Interface mutations in a nanobody designed against a Priestia CAP domain-containing protein

A helical phenylalanine, lying between a lysine and an exposed strand edge, marked the site on the target, a CAP domain-containing protein from Priestia. All structures and effects described here came from computation, and none from experiment.

Target sequence (possibly a single domain): MKSRSSKSKRIANSVTEYQSKKSRISKVSNSADFSFPHQSFQEQVVALVNVERKRPDIAPLMINLNLSKVANLKAADMRDNNYFSHYSPQYGTPFEMLKNFGGSYQYAAENIAAGYITPQAAFEGWKNSPSHYASMLNANYKYTGIGYVLGLESNRYKAYWVQLFKG

Starting nanobody: QVQLQESGGGLVQPGGSLRLSCAASGRYFSTSNVSWFRQAPGKEREFVAVARPGGGGTFYADSVQGRFTVSRDDAKNTVYLQMNSLKPEDTAVYYCAIEVLLGDWSARQYWGQGTQVTVSS

This is the structural model for those sequences.
Amino acid sequence: MKSRSSKSKRIANSVTEYQSKKSRISKVSNSADFSFPHQSFQEQVVALVNVERKRPDIAPLMINLNLSKVANLKAADMRDNNYFSHYSPQYGTPFEMLKNFGGSYQYAAENIAAGYITPQAAFEGWKNSPSHYASMLNANYKYTGIGYVLGLESNRYKAYWVQLFKG
Amino acid sequence: QVQLQESGGGLVQPGGSLRLSCAASGRYFSTSNVSWFRQAPGKEREFVAVARPGGGGTFYADSVQGRFTVSRDDAKNTVYLQMNSLKPEDTAVYYCAIEVLLGDWSARQYWGQGTQVTVSS
Repeated sequence: MKSRSSKSKRIANSVTEYQSKKSRISKVSNSADFSFPHQSFQEQVVALVNVERKRPDIAPLMINLNLSKVANLKAADMRDNNYFSHYSPQYGTPFEMLKNFGGSYQYAAENIAAGYITPQAAFEGWKNSPSHYASMLNANYKYTGIGYVLGLESNRYKAYWVQLFKG
Repeated sequence: QVQLQESGGGLVQPGGSLRLSCAASGRYFSTSNVSWFRQAPGKEREFVAVARPGGGGTFYADSVQGRFTVSRDDAKNTVYLQMNSLKPEDTAVYYCAIEVLLGDWSARQYWGQGTQVTVSS
């Protein structure tokens, strides 16, 4: 098994339809350039995403604690059942998980990643993938949540990341 | 574009039954999950039941399991919610929602306007 798979990094194939909708005014921090070292990994990823949203003048995403809980549940599910896929054998699709655990939405999406051990690296992995990046910039989303777990010795990847979006 | 129209709500005594219908327009019905949600005054909208497409089955919230049955008629683009053994706690506006996959693990839900169910002695 292995933690030595630090060279093994993966972004799930995910292409999000990007639709520009009206931006909402938000006071979620837009300070990715001003991140402090003691911020949680979730706060660091969201801050980086919100810097990207500022340039095209799209409202920042706000952290939603229920989304964070669902994202952590998904990340742990991938770790504990040793798979990497948007489809959970236990919970189904991200949208089924959101219905059962995260409430209602008009728009939703999921980004997943594995093998990255810092918030900056996971963010850059998604940014360098056009479909994952489109989800970060989609104006229909208002809320986000980040899940992060370290891999077990039996896992192929050192860490698992999930970002959920909804609006 | 998808539009949803619920019907069949009303006033019923505890222990009674109602059958809700949700008629959908558009091309997505036969390939999409269609769900019922409800919202009681002052509470968040909560999941009730889902009818999956293509014989994928049904799933229910614990609070309605055994009392409610969801079914779908793809020829009529309609989902039904048979509600039996109704309790005052079932009082809510009932909404149907259709989950349209947009690709790349993103989705949009379209919502109906809701139909009121009131269970009162």

Numbering was sequential along each chain and followed no antibody scheme. The nanobody's CDR3 paired backbone to backbone with target Gln106, Ala108 and Glu110 and covered target Phe95, while binder Arg52 and Glu99 formed salt bridges with target Glu96 and Lys99. Each trial mutated the best nanobody so far, termed the parent sequence.

Trial 1 combined Gly103Phe, Asp104Phe and Arg108His in CDR3. Gly103 had grazed target Val15, Asp104 had hydrogen-bonded to target Ser14 and Val15, and Arg108 to target Tyr107. Per the model, the combination severely impaired recognition and was dropped. No reliable complex emerged; two added rings may have distorted the loop, but no mutation was tested separately.

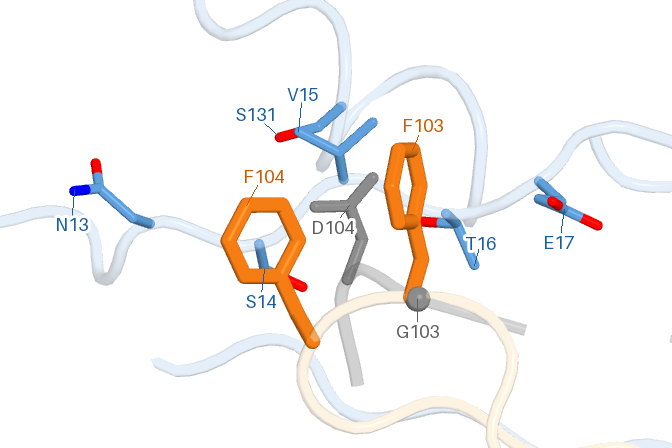
Asp104Phe and Gly103Phe overlaid on the parent pose near target Asn13 to Glu17, with old side chains gray, new ones orange and target residues blue. Only one of the repeated predictions is pictured each time, with dashes for its possible hydrogen bonds; the text counts only contacts that most of the models share.

Trial 2 made Gln109Glu in CDR3, where the glutamine had rested on target Tyr105 and paired with the backbone of target Gln106. In this variant, predicted recognition was poorer, and the parent sequence stood. Its placement was uncertain, so contacts could not explain the cost of the added charge.

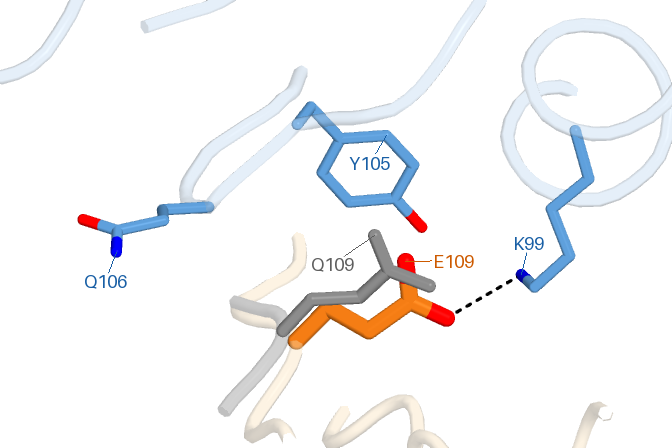
Gln109Glu with target Lys99, Tyr105 and Gln106.

Trial 3 joined Asp104Ser and Trp105Phe to Gln109Glu. Asp104 and Gln109 had the contacts described above, while CDR3 Trp105 had lain against target Ser14, His86, Thr93 and Pro94. In modelled binding, the advantage went to the parent sequence by a wide margin. The variant had no dependable orientation, and this trial alone could not apportion the loss.

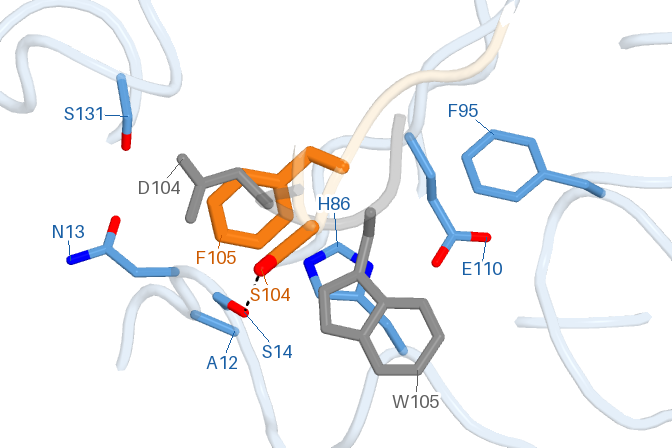
Trp105Phe and Asp104Ser with target Ser14, His86, Phe95 and Glu110.

Trial 4 isolated Trp105Phe, shrinking the ring that had spanned target His86, Thr93 and Pro94. Predicted binding suffered greatly, and tryptophan stayed. No trustworthy structure resulted, but a phenyl ring plausibly covered too little of this surface.

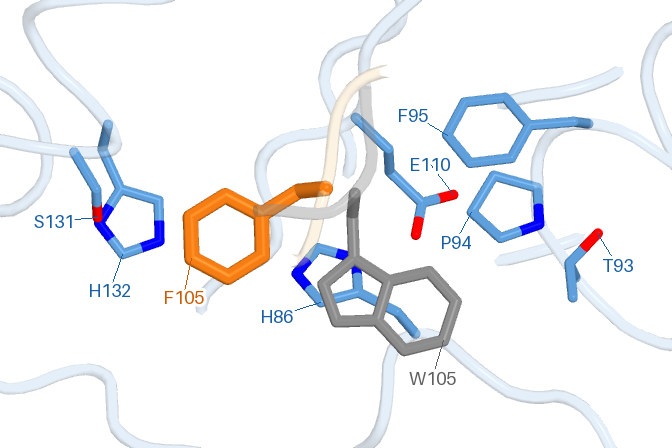
Trp105Phe with target His86, Thr93, Pro94 and Glu110.

Trial 5 made Gln109Leu, replacing the amide side chain that had leaned on target Tyr105. Per the model, recognition was greatly enhanced, and this variant became the parent sequence. Leucine kept both that contact and the backbone bond to target Gln106. In this background, a nonpolar side chain may have suited the tyrosine ring better.

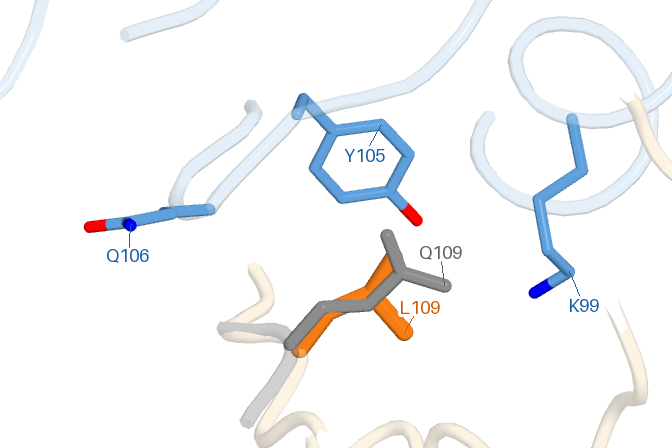
Gln109Leu with target Lys99, Tyr105 and Gln106.

Trial 6 combined Phe59Leu in CDR2 with Ser106Phe and Arg108Lys in CDR3. The original residues had touched target Asn100, Ala109 and Tyr107, respectively. In this variant, computed recognition was much poorer, and it was discarded. The complex could not be modelled with confidence. Crowding at the small serine's position and loss of arginine's hydrogen bond were both possible causes.

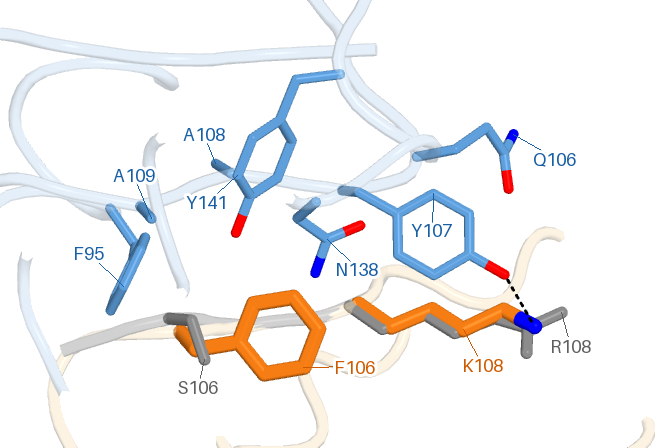
Ser106Phe and Arg108Lys with target Tyr107, Ala109 and Tyr141.

Trial 7 made Ser35Asp in CDR1 and Leu101Ile and Ala107Leu in CDR3. Ser35 had scarcely reached target Lys99, while Leu101 and Ala107 had sat against target Phe95. Predicted binding strongly favored the parent sequence. Asp35 gained a salt bridge to target Lys99, Ile101 and Leu107 still met target Phe95, and Leu107 also reached target Tyr105. However, binder Asn33, Phe37 and Glu99 lost their respective contacts with target Glu96, Lys99 and Phe95, suggesting that local gains had displaced the surrounding interface.

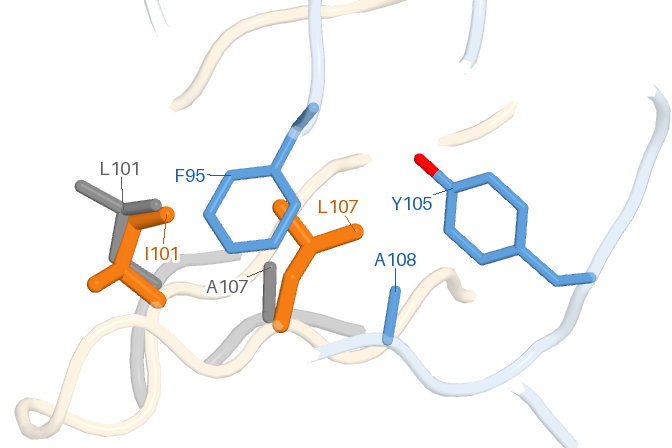
Ala107Leu and Leu101Ile with target Phe95, Tyr105 and Ala108.

Trial 8 introduced Leu109Pro where leucine had contacted target Tyr105 and the backbone of target Gln106. Expected binding suffered heavily, so leucine remained. No convincing arrangement was found. Proline lacks an amide hydrogen and constrains the backbone, so it probably disrupted strand pairing.

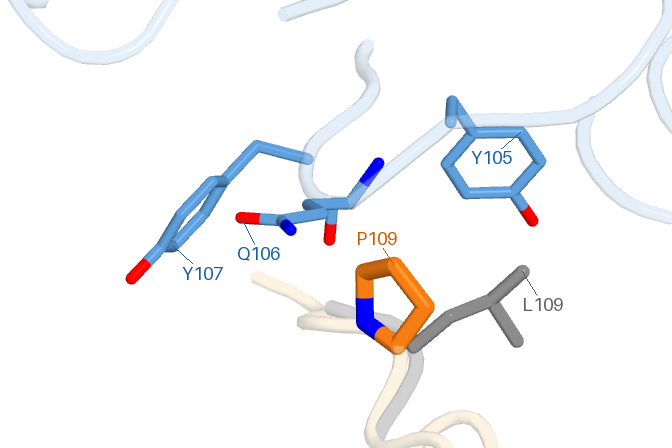
Leu109Pro overlaid on the parent pose beside target Tyr105, Gln106 and Tyr107.

Trial 9 combined Phe59Leu, Leu101Thr and Leu109Ile, at positions that had touched target Asn100, Phe95 and Tyr105, respectively. Per the model, recognition was impaired, and the set was not kept. Ile109 preserved leucine's contacts and added packing against target Gln106, but Leu59 only skimmed target Asn100 and Thr101 had no lasting partner. Reduced coverage by these two smaller residues was a likely cause.

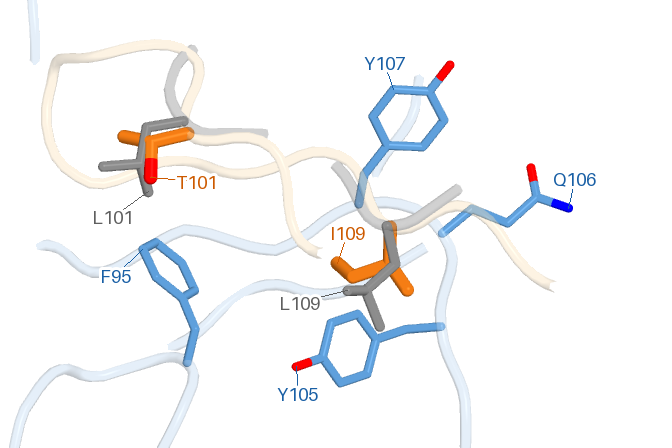
Leu109Ile and Leu101Thr with target Phe95, Tyr105 and Gln106.

Trial 10 repeated Trp105Phe in the Leu109 background, where the indole had covered target His86, Thr93 and Pro94. In this variant, predicted recognition was far poorer, and tryptophan was retained. Phenylalanine kept the backbone bond to target Glu110 and still met target His86 and Pro94, but missed Thr93, consistent with a need for the indole's reach.

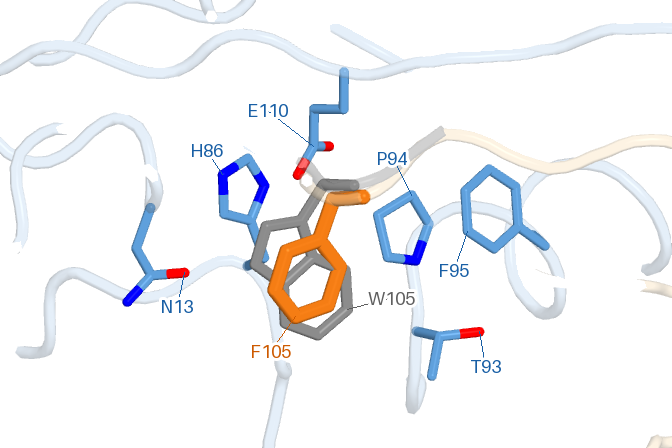
Trp105Phe with target His86, Thr93, Pro94 and Phe95.

Trial 11 tested Asp104Ser alone. In the current parent sequence, the aspartate had rested against target Ser131. The advantage in computed binding lay with the parent sequence. Serine made only glancing contact with target Glu110, Ser131 and Ser135, perhaps because it was shorter.

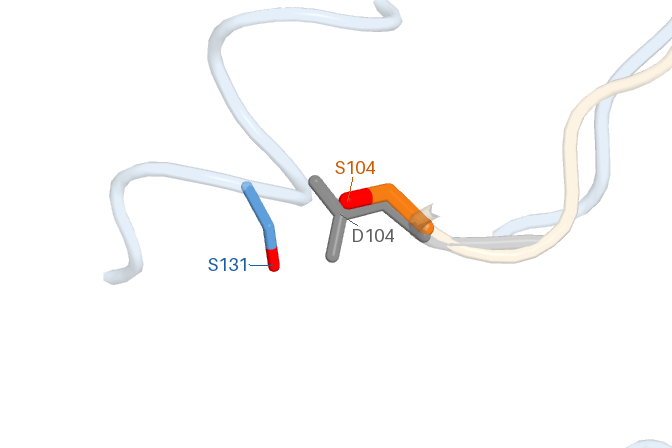
Asp104Ser with target Ser131.

Trial 12 combined Val34Met in CDR1 with Asp104Ser and Leu109Glu. Val34 had made no consistent target contact, Asp104 had touched target Ser131, and Leu109 had lain on target Tyr105. Predicted binding improved, and all three mutations entered the parent sequence. Glu109 kept leucine's contacts and added a salt bridge to target Lys99, against which binder Ser35 now also settled. Met34 stayed off the target, and Ser104 only brushed it. Since serine at 104 and glutamate at 109 had each been unfavorable alone, the gain appeared to depend on context. Met34 may have adjusted the neighboring loops, but it was never isolated.

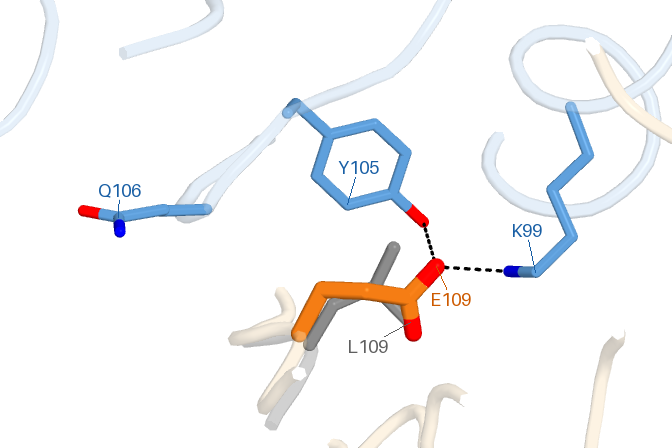
Leu109Glu with target Lys99, Tyr105 and Gln106.

Trial 13 made Glu109Leu, exchanging the carboxylate that had paired with target Lys99 for the earlier leucine. Per the model, recognition was sharply impaired, and glutamate stayed. Leucine contacted target Tyr105 and Gln106 and kept the backbone bond, but could not form the salt bridge. That charge pair thus seemed important once Met34 and Ser104 were present.

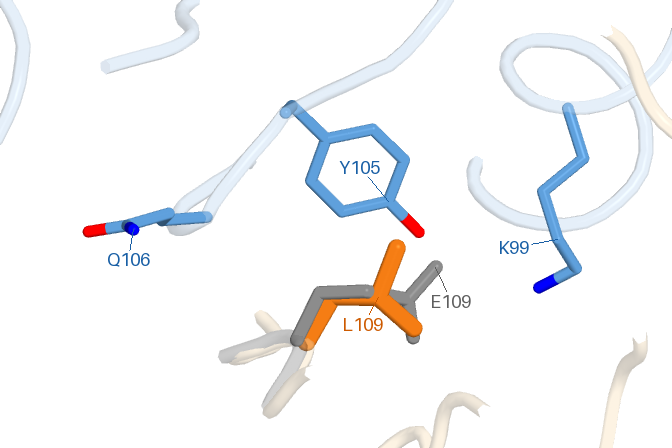
Glu109Leu with target Lys99, Tyr105 and Gln106.

Trial 14 combined Arg52Lys in CDR2 with Ser106Trp and Arg108Val. Arg52 had formed a salt bridge with target Glu96, Ser106 had adjoined target Ala109, and Arg108 had lain along and hydrogen-bonded to target Tyr107. In this variant, modelled recognition was much poorer, and it was set aside. Its position on the target was unresolved, leaving added bulk and the loss of either arginine as candidate explanations.

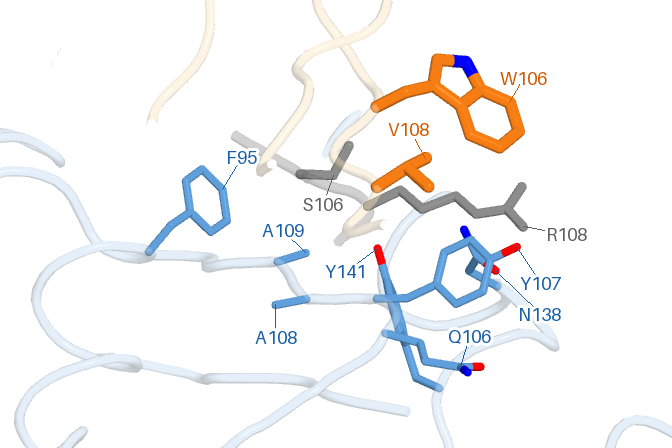
Ser106Trp and Arg108Val overlaid on the parent pose near target Tyr107, Ala109 and Tyr141.

Trial 15 made Trp105Tyr at the indole that had bridged target His86, Thr93 and Pro94. Predicted binding favored the parent sequence. Tyrosine retained target His86 and the backbone bond to target Glu110 but lost the other two partners, suggesting that a hydroxyl could not substitute for a second ring.

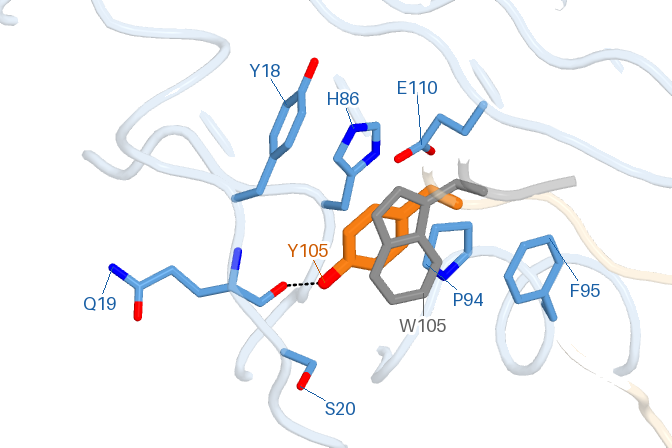
Trp105Tyr with target His86, Pro94, Phe95 and Glu110.

The best design overall came from trial 12. It differed from the start by Val34Met, Asp104Ser and Gln109Glu and was predicted to bind far better.

Final nanobody: QVQLQESGGGLVQPGGSLRLSCAASGRYFSTSNMSWFRQAPGKEREFVAVARPGGGGTFYADSVQGRFTVSRDDAKNTVYLQMNSLKPEDTAVYYCAIEVLLGSWSAREYWGQGTQVTVSS

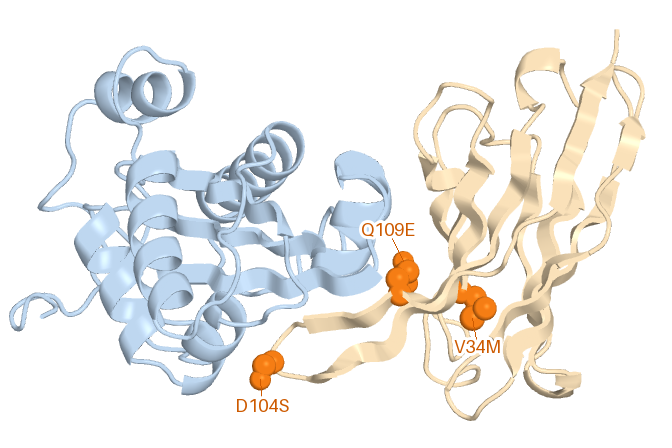
The final complex, with the target pale blue, the binder pale orange and side chains that differ from the start as orange spheres.

Overall, the predictions favored a CDR3 that paired with the target strand through the backbones of binder residues 105, 107 and 109. Tryptophan was preferred at binder 105, across target His86, Thr93 and Pro94. At binder 109, leucine against target Tyr105 suited the starting background, whereas glutamate reaching target Lys99 was preferred alongside Met34 and Ser104.

The favored design also kept binder Leu101 and the small Ala107 on target Phe95, Ser106 by target Ala109, Arg108 on target Tyr107, Arg52 opposite target Glu96 and Phe59 on target Asn100, although these were varied only in groups. Binder Glu99 and the framework aromatics Phe37, Phe47 and Trp111 contacted the target but were never varied. The predictions disfavored single rings at binder 105, proline at 109, and combinations that enlarged 106 or 107, shortened 59 and 101, or replaced the interface arginines.